The binder covers a patch of a restriction endonuclease from Alcaligenes xylosoxydans xylosoxydans where several strands lie between helices and loops. This surface mixes nonpolar side chains with acidic and basic ones. The binder is a 64-residue minibinder of three helices, and it meets the target mainly through the second.

Target sequence: MGGGGGGGGRGGRGGGPPPPPPPAGGGGRAPPRVEAVAQAAAAMSWQQFAATVEAGFRRDGCEVERLQGPGADFALTKDGHVAMVGAKRWKAARVGVEPLRELQAAREKRGAREAIYIALGEVSDNALQYARAEGVSLMTAPELAKLLRDLKP

Starting binder: SAEEREAAFRRARERLERRLRERPGDPELEEFYQRLRRGYAMYLFVNSPEDKEEFRRLLERAEQ

A model of the two together, with the target as the first chain:
Amino acid sequence: MGGGGGGGGRGGRGGGPPPPPPPAGGGGRAPPRVEAVAQAAAAMSWQQFAATVEAGFRRDGCEVERLQGPGADFALTKDGHVAMVGAKRWKAARVGVEPLRELQAAREKRGAREAIYIALGEVSDNALQYARAEGVSLMTAPELAKLLRDLKP
Amino acid sequence: SAEEREAAFRRARERLERRLRERPGDPELEEFYQRLRRGYAMYLFVNSPEDKEEFRRLLERAEQ
Repeated sequence: MGGGGGGGGRGGRGGGPPPPPPPAGGGGRAPPRVEAVAQAAAAMSWQQFAATVEAGFRRDGCEVERLQGPGADFALTKDGHVAMVGAKRWKAARVGVEPLRELQAAREKRGAREAIYIALGEVSDNALQYARAEGVSLMTAPELAKLLRDLKP
Repeated sequence: SAEEREAAFRRARERLERRLRERPGDPELEEFYQRLRRGYAMYLFVNSPEDKEEFRRLLERAEQ
């Protein structure tokens, strides 16, 4: 989460402006906690992020398998439901179709019913259309904040 | 029950997909469809009290 949003304030204090906050995903302004979690997640290494995501899903009753293939980083099993999760590009500023296509291919190869893509950045119109057409669920900052609710940013 | 929730999701999804075929590119319908898909995934795999309530609200809205 970037610091404060606007400049302006009390007038007269002319020091350099703070850096702008990163834009929040979705419509309207994200709640402060969602922004804090997204900022903390964006600051993690992949190893830290993957461990944190895995811990969240295990806390919520999933079996979690780490994957090495292209397109998917976890397979989740819970109550007979299987999902493939793509997460390694979570902090990319823009999401195109290619990582979603790779995730869909991994889902088909595994025979999994669900596909979830974790993305904090802006999702292009083509990527949104692809996700709808292929049934890929986009897990963005609000959803990620719920998964990572034990994280203290 | 889990079976009832899965059947309700399937009906809601099919209804919204039909509406999107009738009105391609409608941004409100597209956003609602994405929220329904995310809500179901959160219900299945995260299942916090907030996720259960959000998914229930999305299903009710899809009935309208």

All structures and binding outcomes here come from computation, and none from experiment. Each variant is made from the running best, initially the starting binder, and compared with it. Changes always refer to binder residues.

## Variant 1: E30I

E30, in helix 2, lies against the target's R132 and forms a salt bridge with it. What happens when isoleucine takes its place?

Result: The change is predicted to be deleterious and is not kept. I30 still touches R132 but cannot pair with its charge, a likely cost. The binder's R37, A41 and M42 also lose contacts.

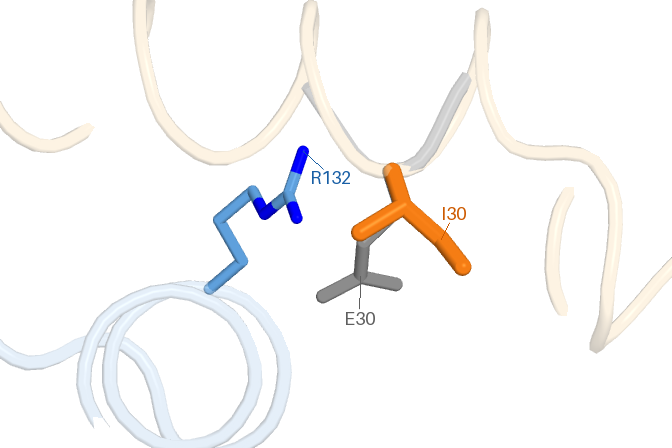
E30I beside the target's R132, with the old binder laid onto the new pose; in close-ups the old side chain is gray, the new one orange and target residues blue. Each close-up shows one of several predicted models, with close polar atoms joined by dashes; some don't hold up in repeat predictions, and the text doesn't count them.

## Variant 2: R37N

R37, in helix 2, forms a salt bridge with the target's E114 and backbone hydrogen bonds involving G135 and S137, but lies near the positive R107. How does a short, neutral asparagine fare?

Result: Predicted binding is reduced, so R37 stays. The model cannot place this variant with confidence. Asparagine probably lacks the reach and charge to replace arginine's polar contacts.

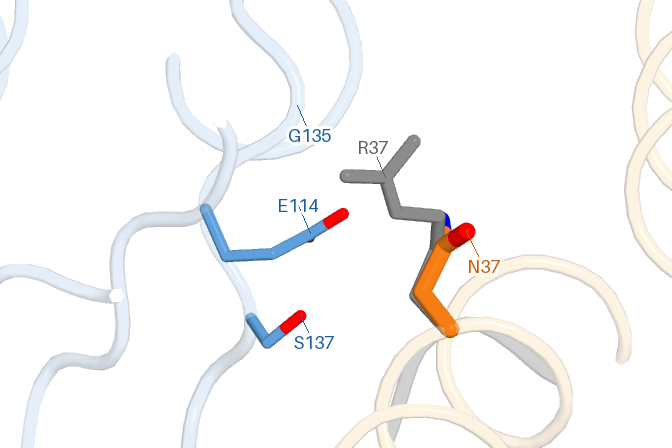
R37N laid onto the earlier pose, with the target's E114, G135 and S137.

## Variant 3: R38D/L44P

In helix 2, R38 rests on the target's L138 and pairs with E143, while L44 touches H81 and makes a backbone hydrogen bond to K78. What do aspartate and proline do here?

Result: A large loss is predicted, with no reliable pose, and the pair is dropped. Aspartate could repel E143 and proline could distort the helix, but their effects cannot be separated.

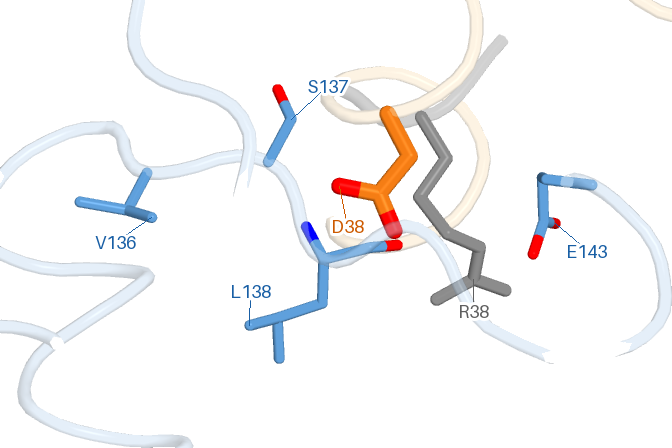
R38D laid onto the earlier pose, with the target's V136, S137, L138 and E143.

## Variant 4: L44Q/F45D

Next to L44, at the end of helix 2, F45 sits in a target pocket lined by F57, C62, L76, K78, H81, A83, E114 and I116. What follows when both binder residues become polar?

Result: The predicted effect is strongly negative, and neither change is kept. The binding geometry is uncertain. Burying a charge among largely nonpolar neighbours would be costly, though L44Q may contribute too.

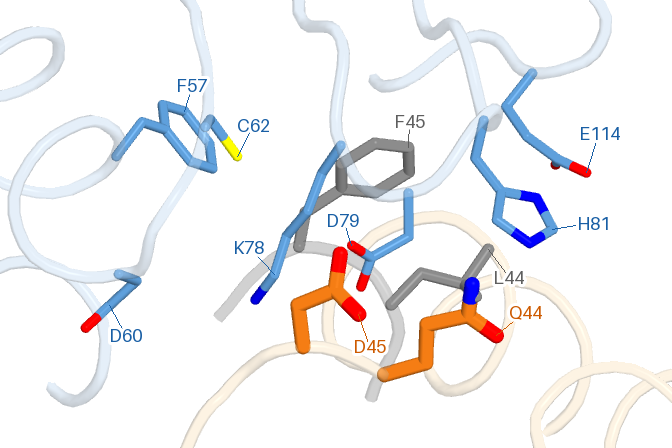
L44Q/F45D laid onto the earlier pose, with target residues including F57, C62, K78 and H81.

## Variant 5: F45I

F45 presents a flat ring to the target's F57, L76 and their pocket neighbours. Can isoleucine, also hydrophobic, stand in for it?

Result: Predicted binding is greatly reduced, no dependable pose emerges, and F45 stays. Hydrophobicity alone seems insufficient, perhaps because a shorter, branched side chain fills the space poorly.

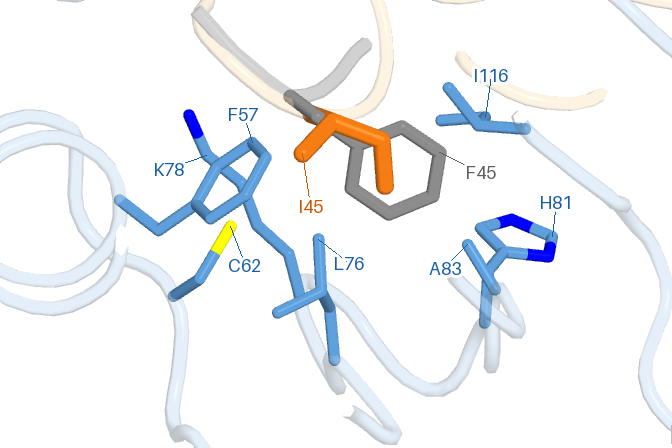
F45I with target residues including F57, C62, L76 and I116.

## Variant 6: L44I

L44 leans on the target's H81 and bonds to K78 through the backbone. Does it matter if the side chain branches one carbon closer to the main chain?

Result: The predicted effect is negative, so leucine remains. I44 keeps both contacts, while the binder's R37 loses its salt bridge to the target's E114. The local contacts do not explain the loss, though isoleucine generally suits helices less well.

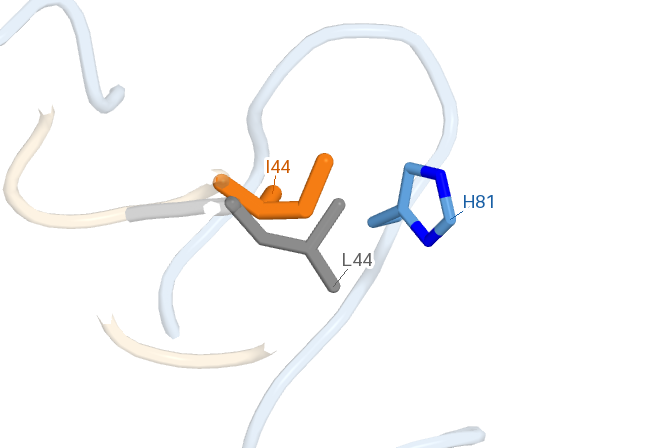
L44I beside the target's H81.

## Variant 7: F45Q

Besides nonpolar residues, F45 touches the target's K78, H81 and E114. How does glutamine, which can form hydrogen bonds, suit this setting?

Result: This change is predicted to be strongly deleterious and is discarded. Its placement is unresolved. A flexible amide probably cannot replace the broad surface that a ring offers to the pocket.

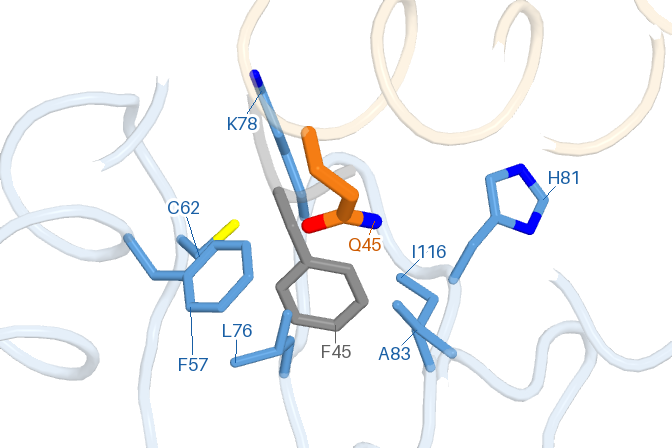
F45Q with target residues including L76, K78, H81 and A83.

## Variant 8: F45M

The F45 ring reaches the target's C62, L76 and I116, among others. Can a long, adaptable methionine occupy the same space?

Result: The model predicts a large loss and finds no convincing pose, so F45 is retained. Together with the isoleucine and glutamine variants, this suggests that the ring's shape matters.

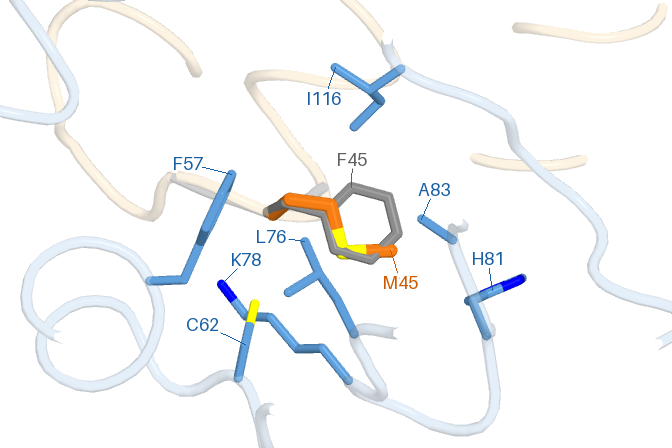
F45M with target residues including F57, C62, L76 and I116.

## Variant 9: E30Q/M42Y

E30 pairs with the target's R132, and M42, further along helix 2, lies against E143 and K146. What is the effect of neutralizing the first and making the second aromatic?

Result: Predicted binding falls sharply, and the pair is set aside. Without a trustworthy pose or either change tested alone, the lost charge and a poorly fitting tyrosine both remain possible causes.

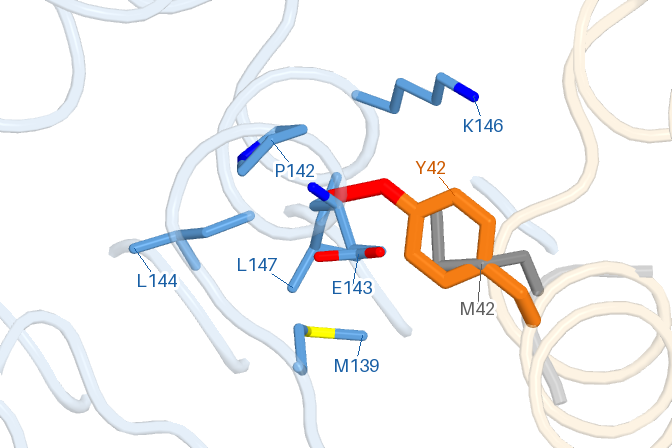
M42Y with target residues including M139, E143, K146 and L147.

## Variant 10: A2R/N47D

A2, at the start of helix 1, has no consistent target contact. N47, in the loop after helix 2, only grazes the target's K78. What does adding a charge at each site do?

Result: The pair is predicted to be beneficial and becomes the running best. R2 forms a salt bridge with the target's D79. D47 makes backbone hydrogen bonds with the target's D60 and R149 and rests against D60 despite their like charges. The binder's E6 also gains a hydrogen bond to the target's H81. Extra polar contacts at the rim may explain the gain, but neither change can be credited alone.

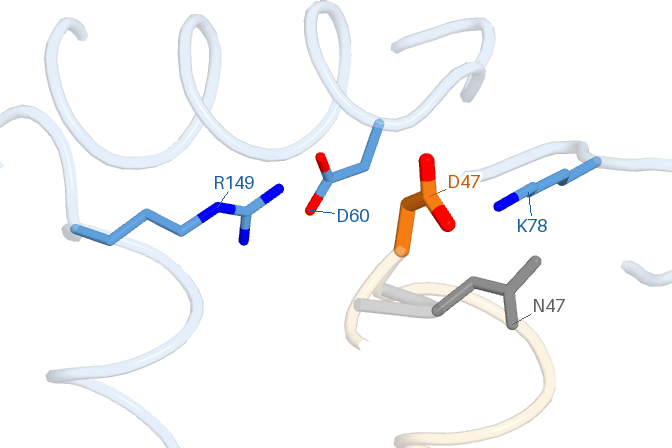
N47D with the target's D60, K78 and R149.

## Variant 11: E30D/F45I

E30 has the target's R132 as its salt-bridge partner, and F45 occupies the pocket around L76. How does a shorter acid combine with isoleucine in the new running best?

Result: The predicted effect is strongly negative, the pose is uncertain, and both changes are dropped. F45I alone gave a large predicted loss earlier and could account for this one, so little is learned about E30D.

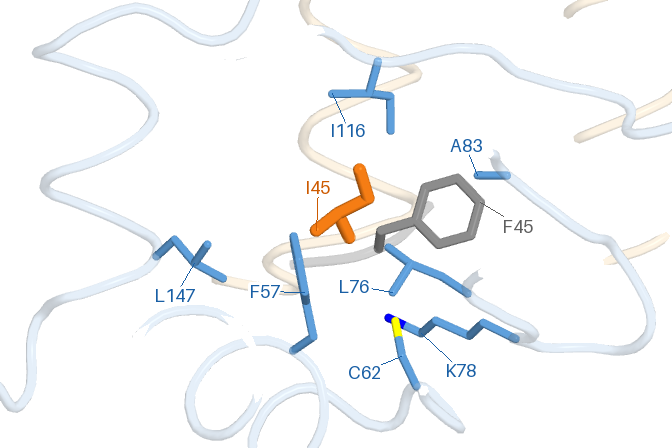
F45I with target residues including F57, L76, I116 and L147.

## Variant 12: Q34H

Q34, in helix 2, makes only glancing contact with the target's L128 and R132. What does a histidine ring do at this spot?

Result: Predicted binding is improved, and H34 joins R2 and D47 in the running best. It lies against the target's A131 and R132 and hydrogen-bonds to the backbone of V136. Nearby contacts rearrange: the binder's E31 gains a salt bridge to R132, while Y33 stops touching it. A compact polar ring plausibly fits this surface more closely than glutamine.

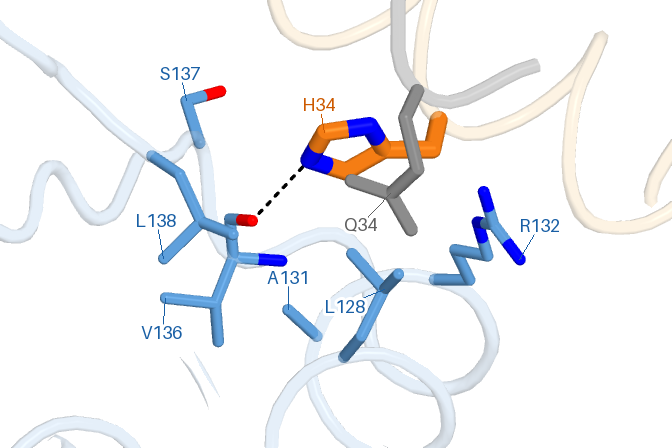
Q34H with target residues including A131, R132 and V136.

## Variant 13: R38Y/A41Y

R38 now touches the target's S137 and still pairs with E143. A41, a helical turn away, rests on the target's I116. How do two tyrosines fare along this face?

Result: A large predicted loss rules the pair out, and the model settles on no clear pose. Y38 cannot form the salt bridge, and Y41 may crowd a space suited to alanine. Either could be responsible.

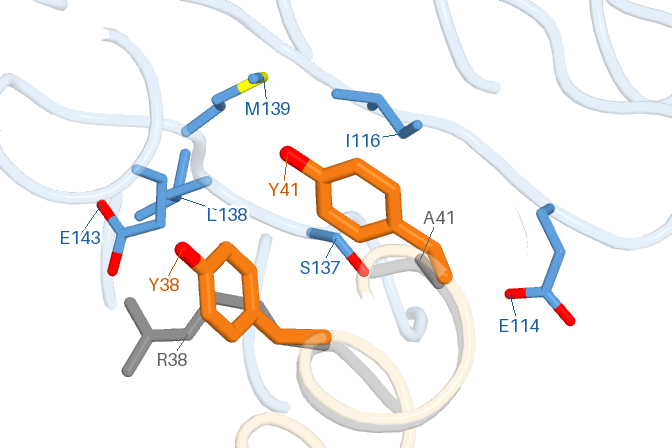
R38Y/A41Y laid onto the earlier pose, with target residues including I116, S137 and E143.

## Variant 14: E6Q

E6, in helix 1, hydrogen-bonds to the target's H81. What happens if it keeps its length but gives up its charge?

Result: The change is predicted to be deleterious, so E6 stays. Q6 bonds to the target's D79 instead, and the binder's H34 loses its bond to the target's V136, among other shifts. A carboxylate may be the better partner for H81.

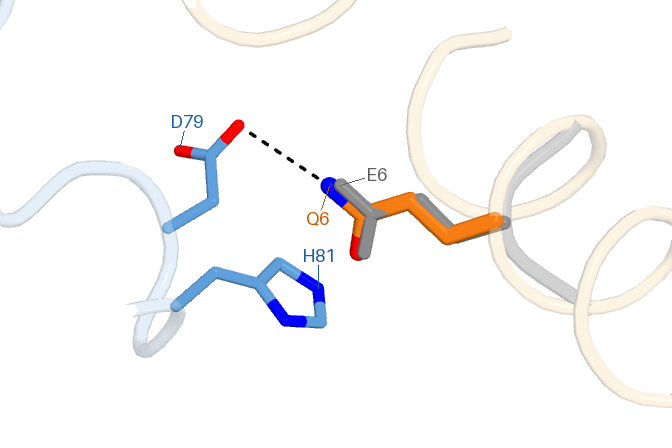
E6Q with the target's D79 and H81, the old binder laid onto the new pose.

## Variant 15: E50K

E50, in helix 3, just brushes the target's K146. Does reversing the charge of such a peripheral residue matter?

Result: Predicted binding is greatly reduced, and E50 is kept. K50 makes no persistent target contact, and the binder's F45 loses touch with the target's V82. Repulsion from K146 is plausible, but the contacts alone do not explain so large an effect.

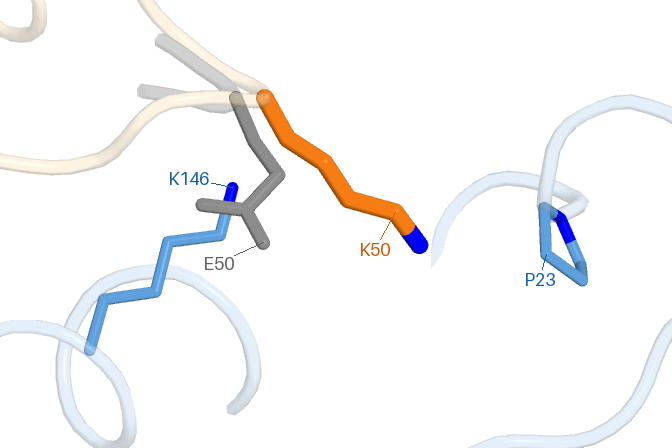
E50K with the target's P23 and K146.

## Variant 16: F45H

In the running best, F45 contacts the target's C62, L76, K78, H81, V82, A83 and E114. Can a smaller, more polar ring serve?

Result: The predicted effect is negative, and phenylalanine stays. H45 remains in the pocket, touching the target's F57, C62, L76 and I116, but gives up the other contacts. The binder's E6, E31 and H34 lose polar interactions as new ones form elsewhere. The loss is milder than with non-aromatic replacements, which suggests that a ring helps, although those were tested in earlier designs.

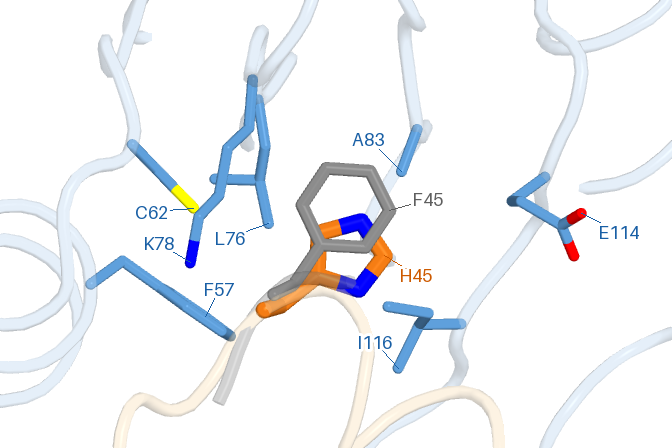
F45H with target residues including F57, C62, L76 and I116.

## Variant 17: M42F

M42 now lies against the target's M139 and E143. What comes of exchanging its flexible chain for phenylalanine?

Result: A gain is predicted, and F42 is carried into the running best. It keeps both contacts and adds the target's S137. Broader packing may outweigh the hydrogen bonds lost by the binder's H34 and R37 and the loss of R37's salt bridge. Aromatic character alone is therefore unlikely to explain the E30Q/M42Y outcome.

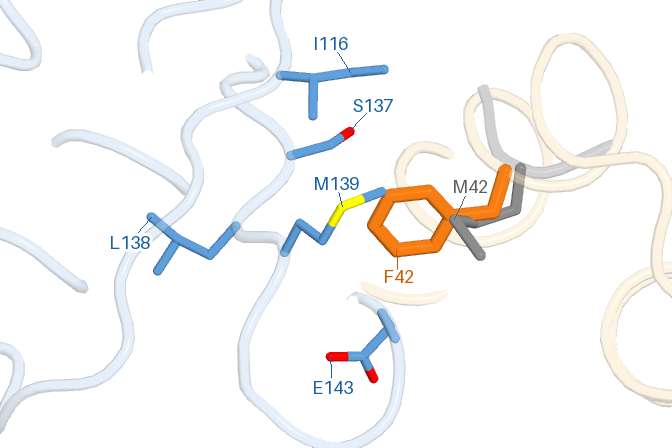
M42F with target residues including S137, M139 and E143.

## Variant 18: E6R

E6 still hydrogen-bonds to the target's H81, close to the acidic D79. How does a long, positive arginine compare?

Result: Predicted binding is reduced, and the change is not adopted. R6 both bonds to H81 and lies against it, while the binder's H34 loses contact with the target's A131. These contacts offer no clear cause, but both replacements at position 6 remove a negative charge, which may matter.

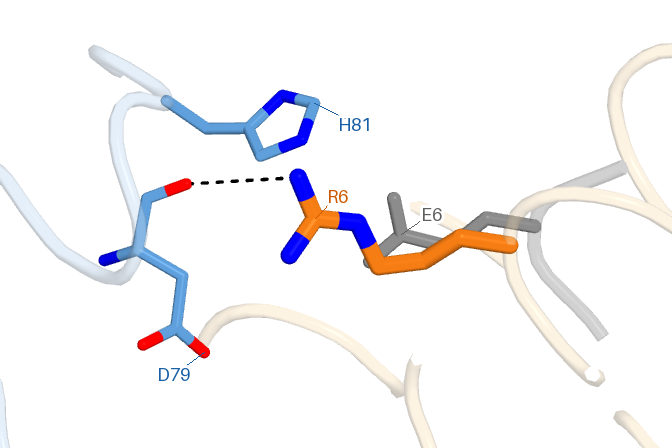
E6R with the target's D79 and H81.

## The overall best and what the target wants

The overall best is variant 17, carrying A2R/Q34H/M42F/N47D. Its predicted binding is greatly improved over the start, and its interface is modelled with confidence.

Final binder: SREEREAAFRRARERLERRLRERPGDPELEEFYHRLRRGYAFYLFVDSPEDKEEFRRLLERAEQ

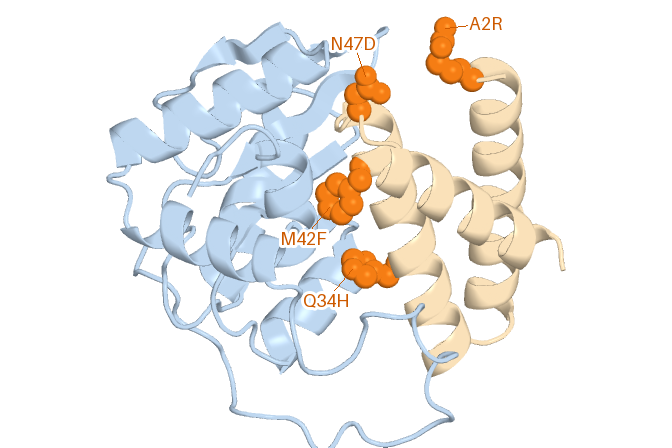
The whole final complex, with the target pale blue, the binder pale orange and side chains that differ from the start as orange spheres.

The predictions favor phenylalanine at binder position 45, filling the target pocket around C62, L76 and A83. Every replacement tried gives a predicted loss, smallest with histidine. Beside it, leucine is preferred to isoleucine at 44, against the target's H81, and the binder's V46 covers the target's L147.

Along helix 2, the predictions favor rings at two further positions: histidine at 34, against the target's A131 and R132, and phenylalanine at 42, over S137, M139 and E143. Arginine at 38, paired with the target's E143, and alanine at 41 are reasonable to keep, though both were changed only in pairs. Arginine is preferred to asparagine at 37, although its salt bridge is absent from the final model.

At the rim, glutamate is favored at binder positions 6, 30 and 50, while the binder's E31 and D51 pair with the target's R132 and K146. R2 and D47 are supported only as a pair, and of the two only D47 keeps a steady target contact in the final model.

The predictions argue against smaller or non-aromatic side chains at 45, lysine at 50 and removal of the acid at 6. They also discourage the combinations that put proline at 44 or tyrosine at 38, 41 or 42, without showing which member of each pair is responsible.